# A nanobody interface with a conserved Parvibaculaceae protein

The target is a conserved protein from Parvibaculaceae: MILPADLPYLRWVLLKLLASQGGGYWAADGSLARGLDAIGFGASMAQVRAGLFWLADVSAAEIKTAGENVSARLTQAGLDVVEGRQLVPGIKKPLHLDLEE

The starting nanobody, numbered sequentially along its chain: QVQLQESGGGLVQAGDSLRLSCTTSGSVSRVSTVGWFRQAPGEEREFGASINSNGGTDYADSVKGRFTISRDNAKNTVYLQMNSLKAEDTAVYYCAALVRRDDGSTTETIYWGQGTQVTVSS

A model of the two together, with the target as the first chain:
Amino acid sequence: MILPADLPYLRWVLLKLLASQGGGYWAADGSLARGLDAIGFGASMAQVRAGLFWLADVSAAEIKTAGENVSARLTQAGLDVVEGRQLVPGIKKPLHLDLEE
Amino acid sequence: QVQLQESGGGLVQAGDSLRLSCTTSGSVSRVSTVGWFRQAPGEEREFGASINSNGGTDYADSVKGRFTISRDNAKNTVYLQMNSLKAEDTAVYYCAALVRRDDGSTTETIYWGQGTQVTVSS
Repeated sequence: MILPADLPYLRWVLLKLLASQGGGYWAADGSLARGLDAIGFGASMAQVRAGLFWLADVSAAEIKTAGENVSARLTQAGLDVVEGRQLVPGIKKPLHLDLEE
Repeated sequence: QVQLQESGGGLVQAGDSLRLSCTTSGSVSRVSTVGWFRQAPGEEREFGASINSNGGTDYADSVKGRFTISRDNAKNTVYLQMNSLKAEDTAVYYCAALVRRDDGSTTETIYWGQGTQVTVSS
């Protein structure tokens, strides 16, 4: 179940999705939204984009535009968050997604 | 090297319209996508609308059909026309610009304005 109050968890899941495809690759916001749907984390495109902009503002991801899409790529700081080496206020790992180690 | 200044906010009644402006200055030739975000009291900043350098637009579902983003490249200004305003639209509205780096990278830096308050009374 996805609620607007789950934004810190959305940010973590976005980073996890970026990490799972390899940190050097760009992922479009639509691809990330489909990835979220696949694991039952149904965020709107507006929430995905806000999450990506948020992550870029704290340097956990890089962003660029590609046509009408916002694309993101994981940074080292973002990888450190996903792997538990760093804590960033506003990013929280969901307990129920701890199944993919 | 890019600064953004929002204007046009204010107090209005439900059903009214407002037009927000976001003027960019500095290294404006590197500005690509400009967007509007908003933050209501006690909530996180949320995406509203964007316009890329080719004129392509995108909107959050919550504002689609009511808000229109446009740009005037001669004035380096992006507008957000907000129609049929609701109390739920009350927020600080922030302009954001994606700006190309000058180091050959495809990565873009985000610059934010200071925000303009929009208050919609019922």

All structures and binding effects here are computed, and however plausible, they remain unmeasured predictions.

## The CDR3 loop

The first candidate is Thr107→Ala, in the binder's CDR3, where threonine hydrogen-bonds to and rests against the target's Glu62. If tested, it should come out far ahead of the starting design. Alanine gives up the hydrogen bond but packs against both Glu62 and the target's Trp26, while the binder's Phe47 loses contact with target Ala50. A small nonpolar side chain probably fits better beside the tryptophan ring. Ala107 is carried forward.

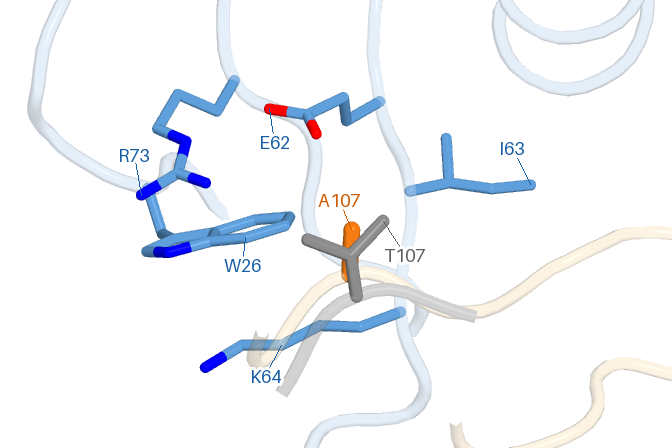
Thr107→Ala near target Trp26 and Glu62, with the old side chain gray, the new one orange and target residues blue. These views use one predicted model apiece and draw its polar contacts as dashes; the text counts only contacts that most of the models share.

Glu108→Tyr replaces a residue that pairs backbone to backbone with target Ile63, lies against Lys64 and Thr65, and hydrogen-bonds to Thr65's backbone and side chain. If it goes ahead, the best design so far is predicted to remain much the better binder. No reliable bound arrangement emerges. An aromatic ring probably cannot reproduce glutamate's hydrogen bonds along this strand.

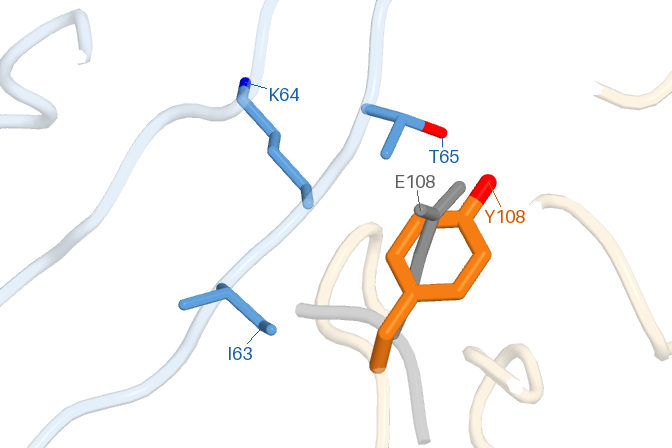
Glu108→Tyr beside target Ile63, Lys64 and Thr65.

Leu98→Trp enlarges a side chain that packs against Phe53 on a target helix and Ile63 on the strand. The variant's predicted grip is far looser than before. Its position on the target becomes uncertain, suggesting that the indole is too bulky for this hydrophobic site.

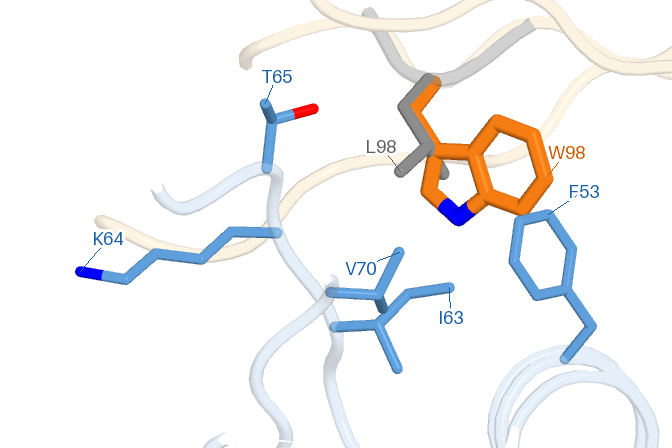
Leu98→Trp, overlaid on the earlier design's pose, with target Phe53 and Ile63.

Leu98→Ile changes only the shape of the side chain meeting target Phe53 and Ile63. If tested, it should fall far behind the best design so far. Again, no dependable complex is found. Isoleucine branches closer to the backbone than leucine, so hydrophobicity and volume alone appear insufficient here.

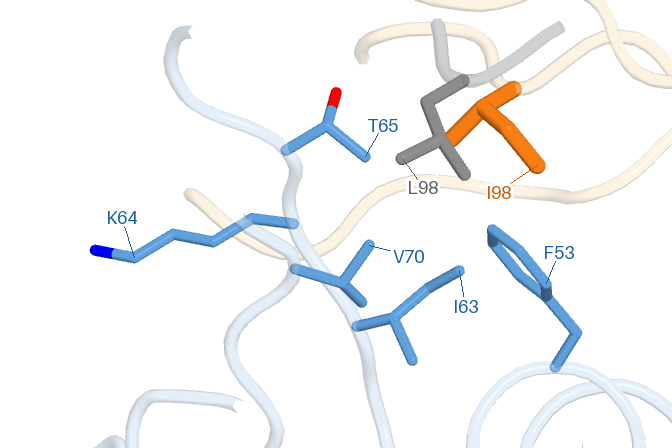
Leu98→Ile near target Phe53, Ile63 and Val70.

Thr106→Trp alters a residue that only grazes the target's Trp26, Lys64 and Arg73. The best design so far is expected to bind much better than this candidate, which cannot be placed with confidence. Even a lightly touching position may lack room for a large ring.

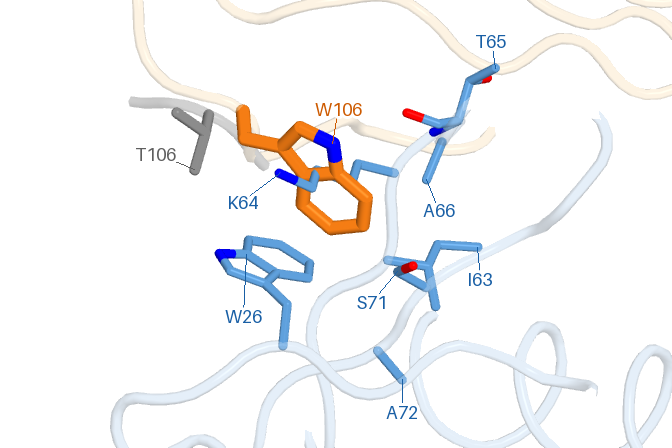
Thr106→Trp, overlaid on the earlier design's pose, with target Trp26 and Lys64.

Ala96→Leu extends a residue at the base of CDR3 that just reaches target Phe53. The modelled hold on the target is far weaker than before. Leucine makes no consistent contact, and the binder's Ile110 and Trp112 both lose their packing on Phe53. The added bulk probably disturbs these neighbours.

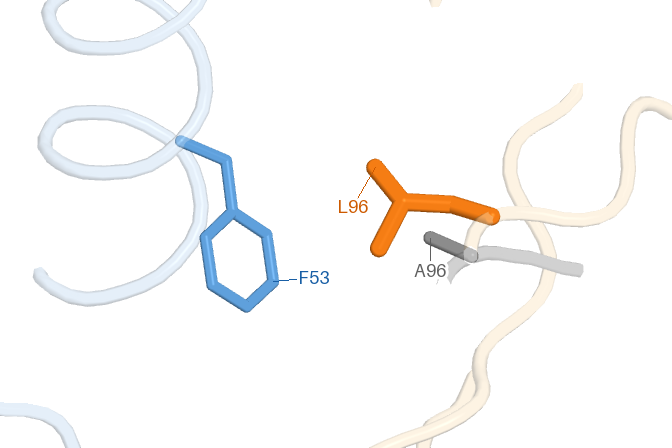
Ala96→Leu beside target Phe53.

## CDR1 and CDR2

Asn52→Asp puts a charge in CDR2, where asparagine hydrogen-bonds to the backbone of target Gly67. If tested, it should come out behind the best design so far. Aspartate loses that bond and only brushes Gly67 and Glu68. Its negative charge may be unwelcome so near the target's glutamate.

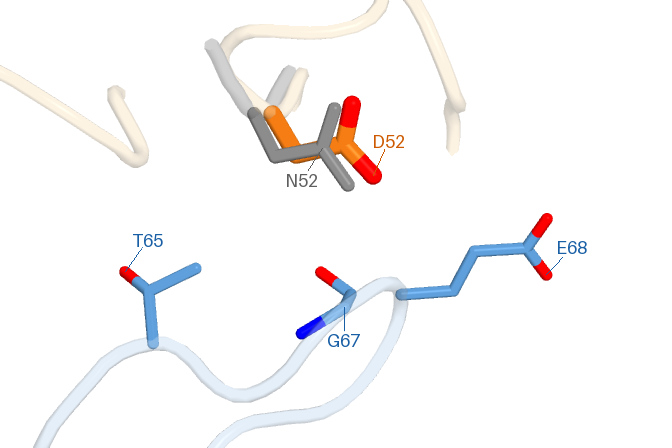
Asn52→Asp near target Gly67 and Glu68.

Thr33→Pro replaces a CDR1 residue that hydrogen-bonds to target Thr65 in the best design so far. If it goes ahead, that design is predicted to stay by far the stronger binder. The variant has no well-defined placement. Proline removes the hydroxyl and constrains the backbone, and either could be responsible.

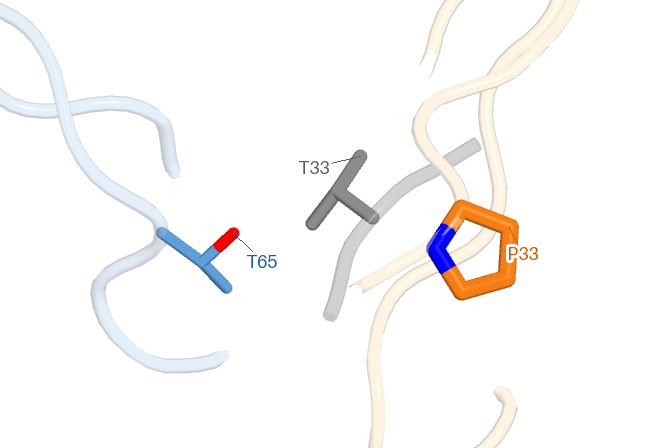
Thr33→Pro, overlaid on the earlier design's pose, with target Thr65.

## The target's strand and helix

Glu108→Thr shortens the CDR3 residue that runs along target Ile63, Lys64 and Thr65. The variant's predicted grip is far looser than before, and no trustworthy complex is obtained. With tyrosine also faring poorly, the site seems to need glutamate's particular combination of reach and hydrogen-bond acceptors.

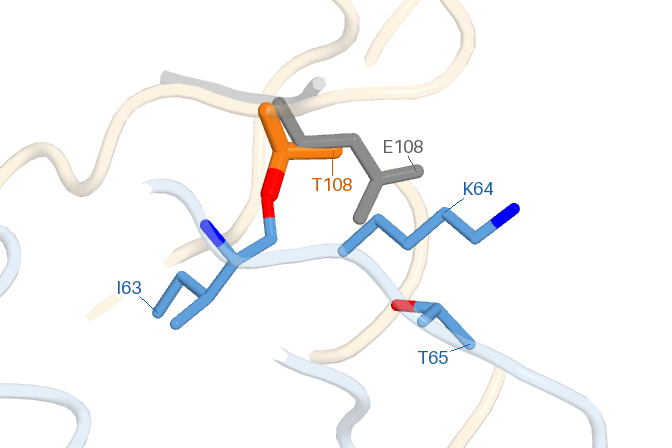
Glu108→Thr, overlaid on the earlier design's pose, with target Ile63, Lys64 and Thr65.

Asp58→Ser changes a CDR2 residue that packs against the target's helical Arg49 and forms a salt bridge with it. If tested, it should come out ahead of the best design so far. Serine hydrogen-bonds to Arg49, while the binder's Ser50 loses its own bond to that arginine. The contacts do not readily explain the gain, though a neutral group may sit more comfortably with target Glu68 nearby. Ser58 is carried forward alongside Ala107.

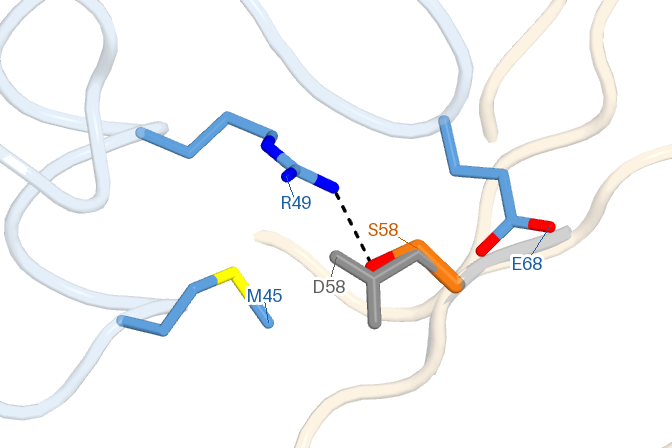
Asp58→Ser with target Met45, Arg49 and Glu68.

Ser105→Ala removes a hydroxyl from a CDR3 residue that only skims target Glu62. If it goes ahead, the best design so far is expected to be roughly matched as a binder. Alanine has no lasting contact, so the position probably contributes little. Ser105 stays.

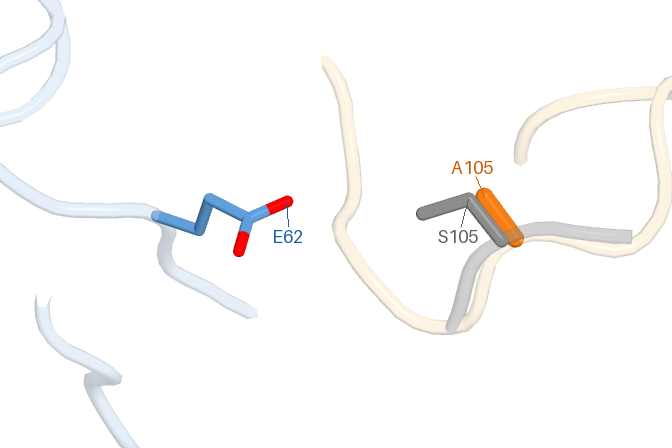
Ser105→Ala near target Glu62.

Leu98→Tyr sets an aromatic ring where leucine meets target Phe53 and Ile63. The computed hold is far weaker than before. Tyrosine keeps both contacts, but the binder shifts. Its Phe47 gains packing on target Ala50 and Phe53, and its Ser32 trades a hydrogen bond with target Thr65 for contact with Ala66. Meanwhile, binder Phe37 leaves target Ala50, and binder Glu44 leaves target Leu7. The ring apparently fits only at the expense of the wider interface.

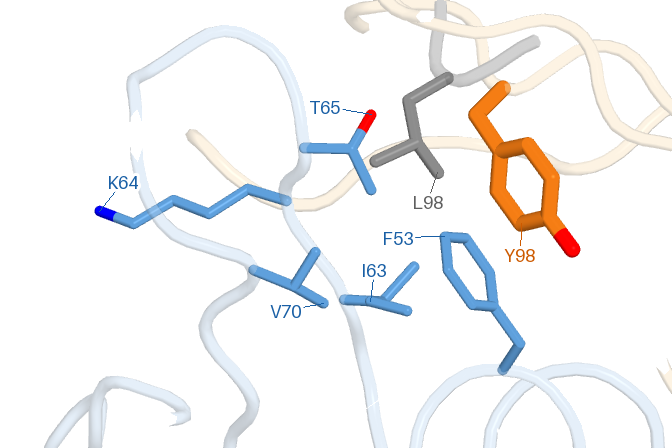
Leu98→Tyr near target Phe53, Ile63 and Thr65.

Ile110→Leu reshapes another CDR3 side chain that packs on target Phe53 and Ile63. If tested, it should finish about level with the best design so far. Leucine keeps the Phe53 contact and drops Ile63, suggesting that exact branching matters less here than at position 98. Ile110 is retained.

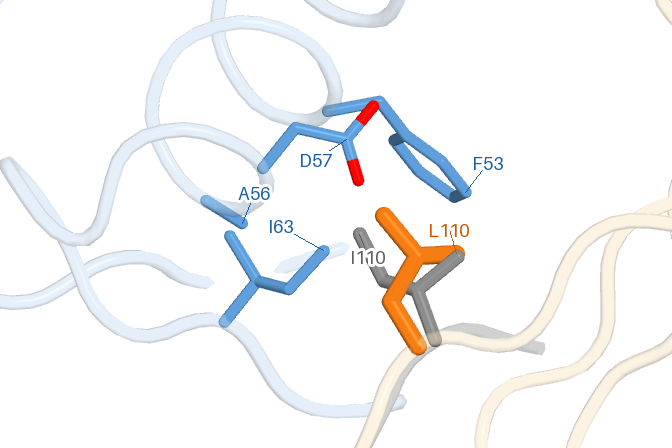
Ile110→Leu with target Phe53 and Ile63.

Leu98→Gly removes the side chain lying against target Phe53 and Ile63. The best design so far is predicted to remain much the better binder. Glycine makes no stable contact. The binder's Thr33 gains packing on target Thr65 as its Ser32 loses it, and its Arg101 forms a salt bridge with target Glu62. These evidently cannot offset the emptied site. Since larger, smaller and differently branched residues all do poorly, leucine's shape seems to be what fits.

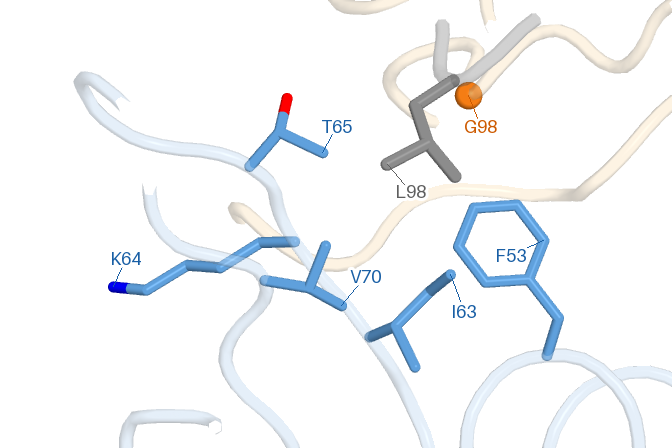
Leu98→Gly near target Phe53, Ile63 and Val70.

## Loop contacts around the core

Thr106→Ala trims the CDR3 residue lightly touching target Trp26, Lys64 and Arg73. The variant's predicted grip is about as tight as before. Alanine packs on Trp26, and the binder's Thr33 gains packing on target Thr65. The hydroxyl seems dispensable, but the new contacts bring no clear benefit, so Thr106 stays.

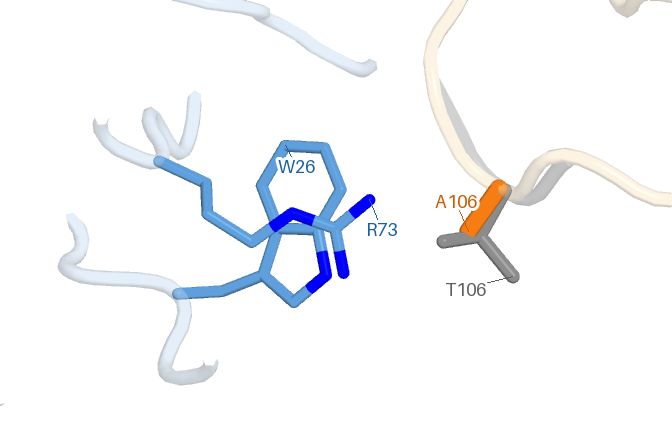
Thr106→Ala with target Trp26 and Arg73.

Ile110→Pro introduces a ring where isoleucine contacts target Phe53 and Ile63. If tested, it should trail the best design so far. Proline packs on Phe53 and Ala56 instead. The binder's Arg101 gains a salt bridge with target Glu62, and its Ser32 loses packing on target Thr65. Leucine gave up Ile63 without penalty, so proline's shorter reach or rigid backbone is the likelier cause.

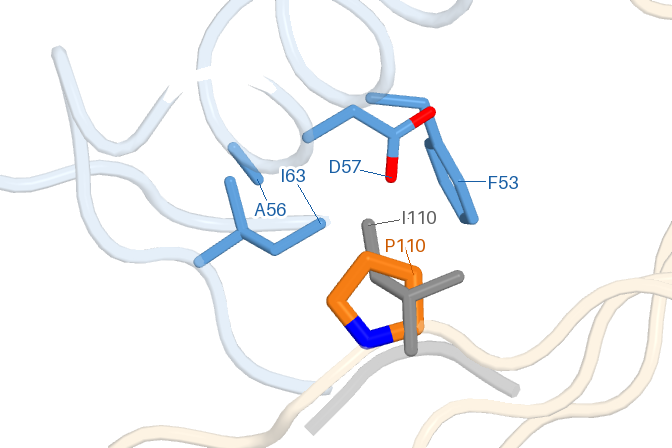
Ile110→Pro near target Phe53, Ala56 and Ile63.

Asn52→Ser shortens the CDR2 residue hydrogen-bonded to the backbone of target Gly67. If it goes ahead, it is expected to bind about as well as the best design so far. Serine loses the bond and only grazes target Thr65 and Gly67. The bond therefore seems expendable, which points to charge as aspartate's problem. Asn52 is kept.

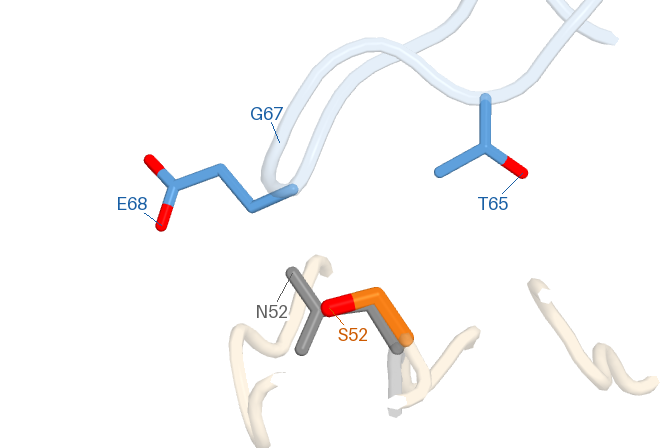
Asn52→Ser near target Thr65, Gly67 and Glu68.

Ser32→Asp changes a CDR1 residue that both hydrogen-bonds to and packs against target Thr65. The modelled grip is essentially unchanged. Aspartate keeps the packing without the bond, and the binder's Glu108 loses its packing on Thr65. Neither lost contact appears essential, and Ser32 stays.

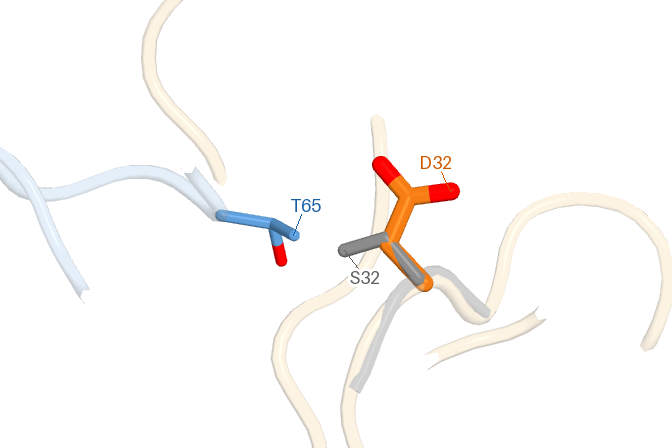
Ser32→Asp beside target Thr65.

Thr106→Val swaps a hydroxyl for a methyl in the residue skimming target Trp26, Lys64 and Arg73. If tested, it should come out about level with the best design so far. Valine packs on Trp26, as alanine did, suggesting that modest size matters more here than polarity. The substitution is not adopted.

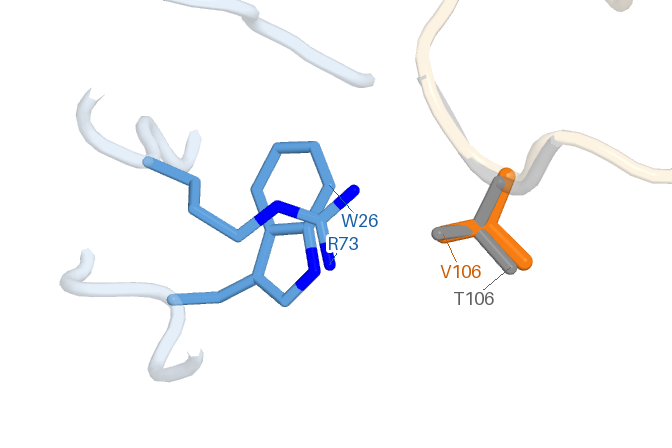
Thr106→Val with target Trp26 and Arg73.

## The resulting design

The best design overall combines Thr107→Ala and Asp58→Ser. Its interface is modelled with confidence, and it is predicted to bind far better than the starting nanobody.

Its sequence is: QVQLQESGGGLVQAGDSLRLSCTTSGSVSRVSTVGWFRQAPGEEREFGASINSNGGTSYADSVKGRFTISRDNAKNTVYLQMNSLKAEDTAVYYCAALVRRDDGSTAETIYWGQGTQVTVSS

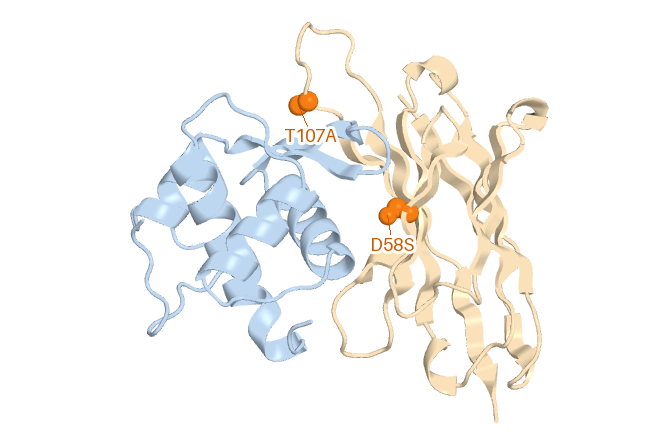
The whole final complex, with the target pale blue, the binder pale orange and the side chains of Ala107 and Ser58 as orange spheres.

## What the target asks of a binder

The predictions favor a closely fitted hydrophobic core around target Phe53 and Ile63, with leucine at binder position 98, a small alanine at 96, and isoleucine or leucine at 110. Along the target's strand, they favor Glu108 for its hydrogen bonds to Ile63 and Thr65, supported by Thr33. Alanine is preferred to threonine at 107, beside target Trp26, and serine to aspartate at 58, facing target Arg49.

The binder's framework completes the interface, although no candidate varies it. Phe37, Phe47 and Trp112 cover the target's helix, Trp112 also hydrogen-bonds to target Asp57, and Glu44 forms a salt bridge with target Arg11.

Binder positions 32, 52, 105 and 106 tolerate some small replacements without predicted gain. The predictions argue against bulk at 96 or 106, any of the tried replacements at 98 or 108, proline at 33 or 110, and negative charge at 52.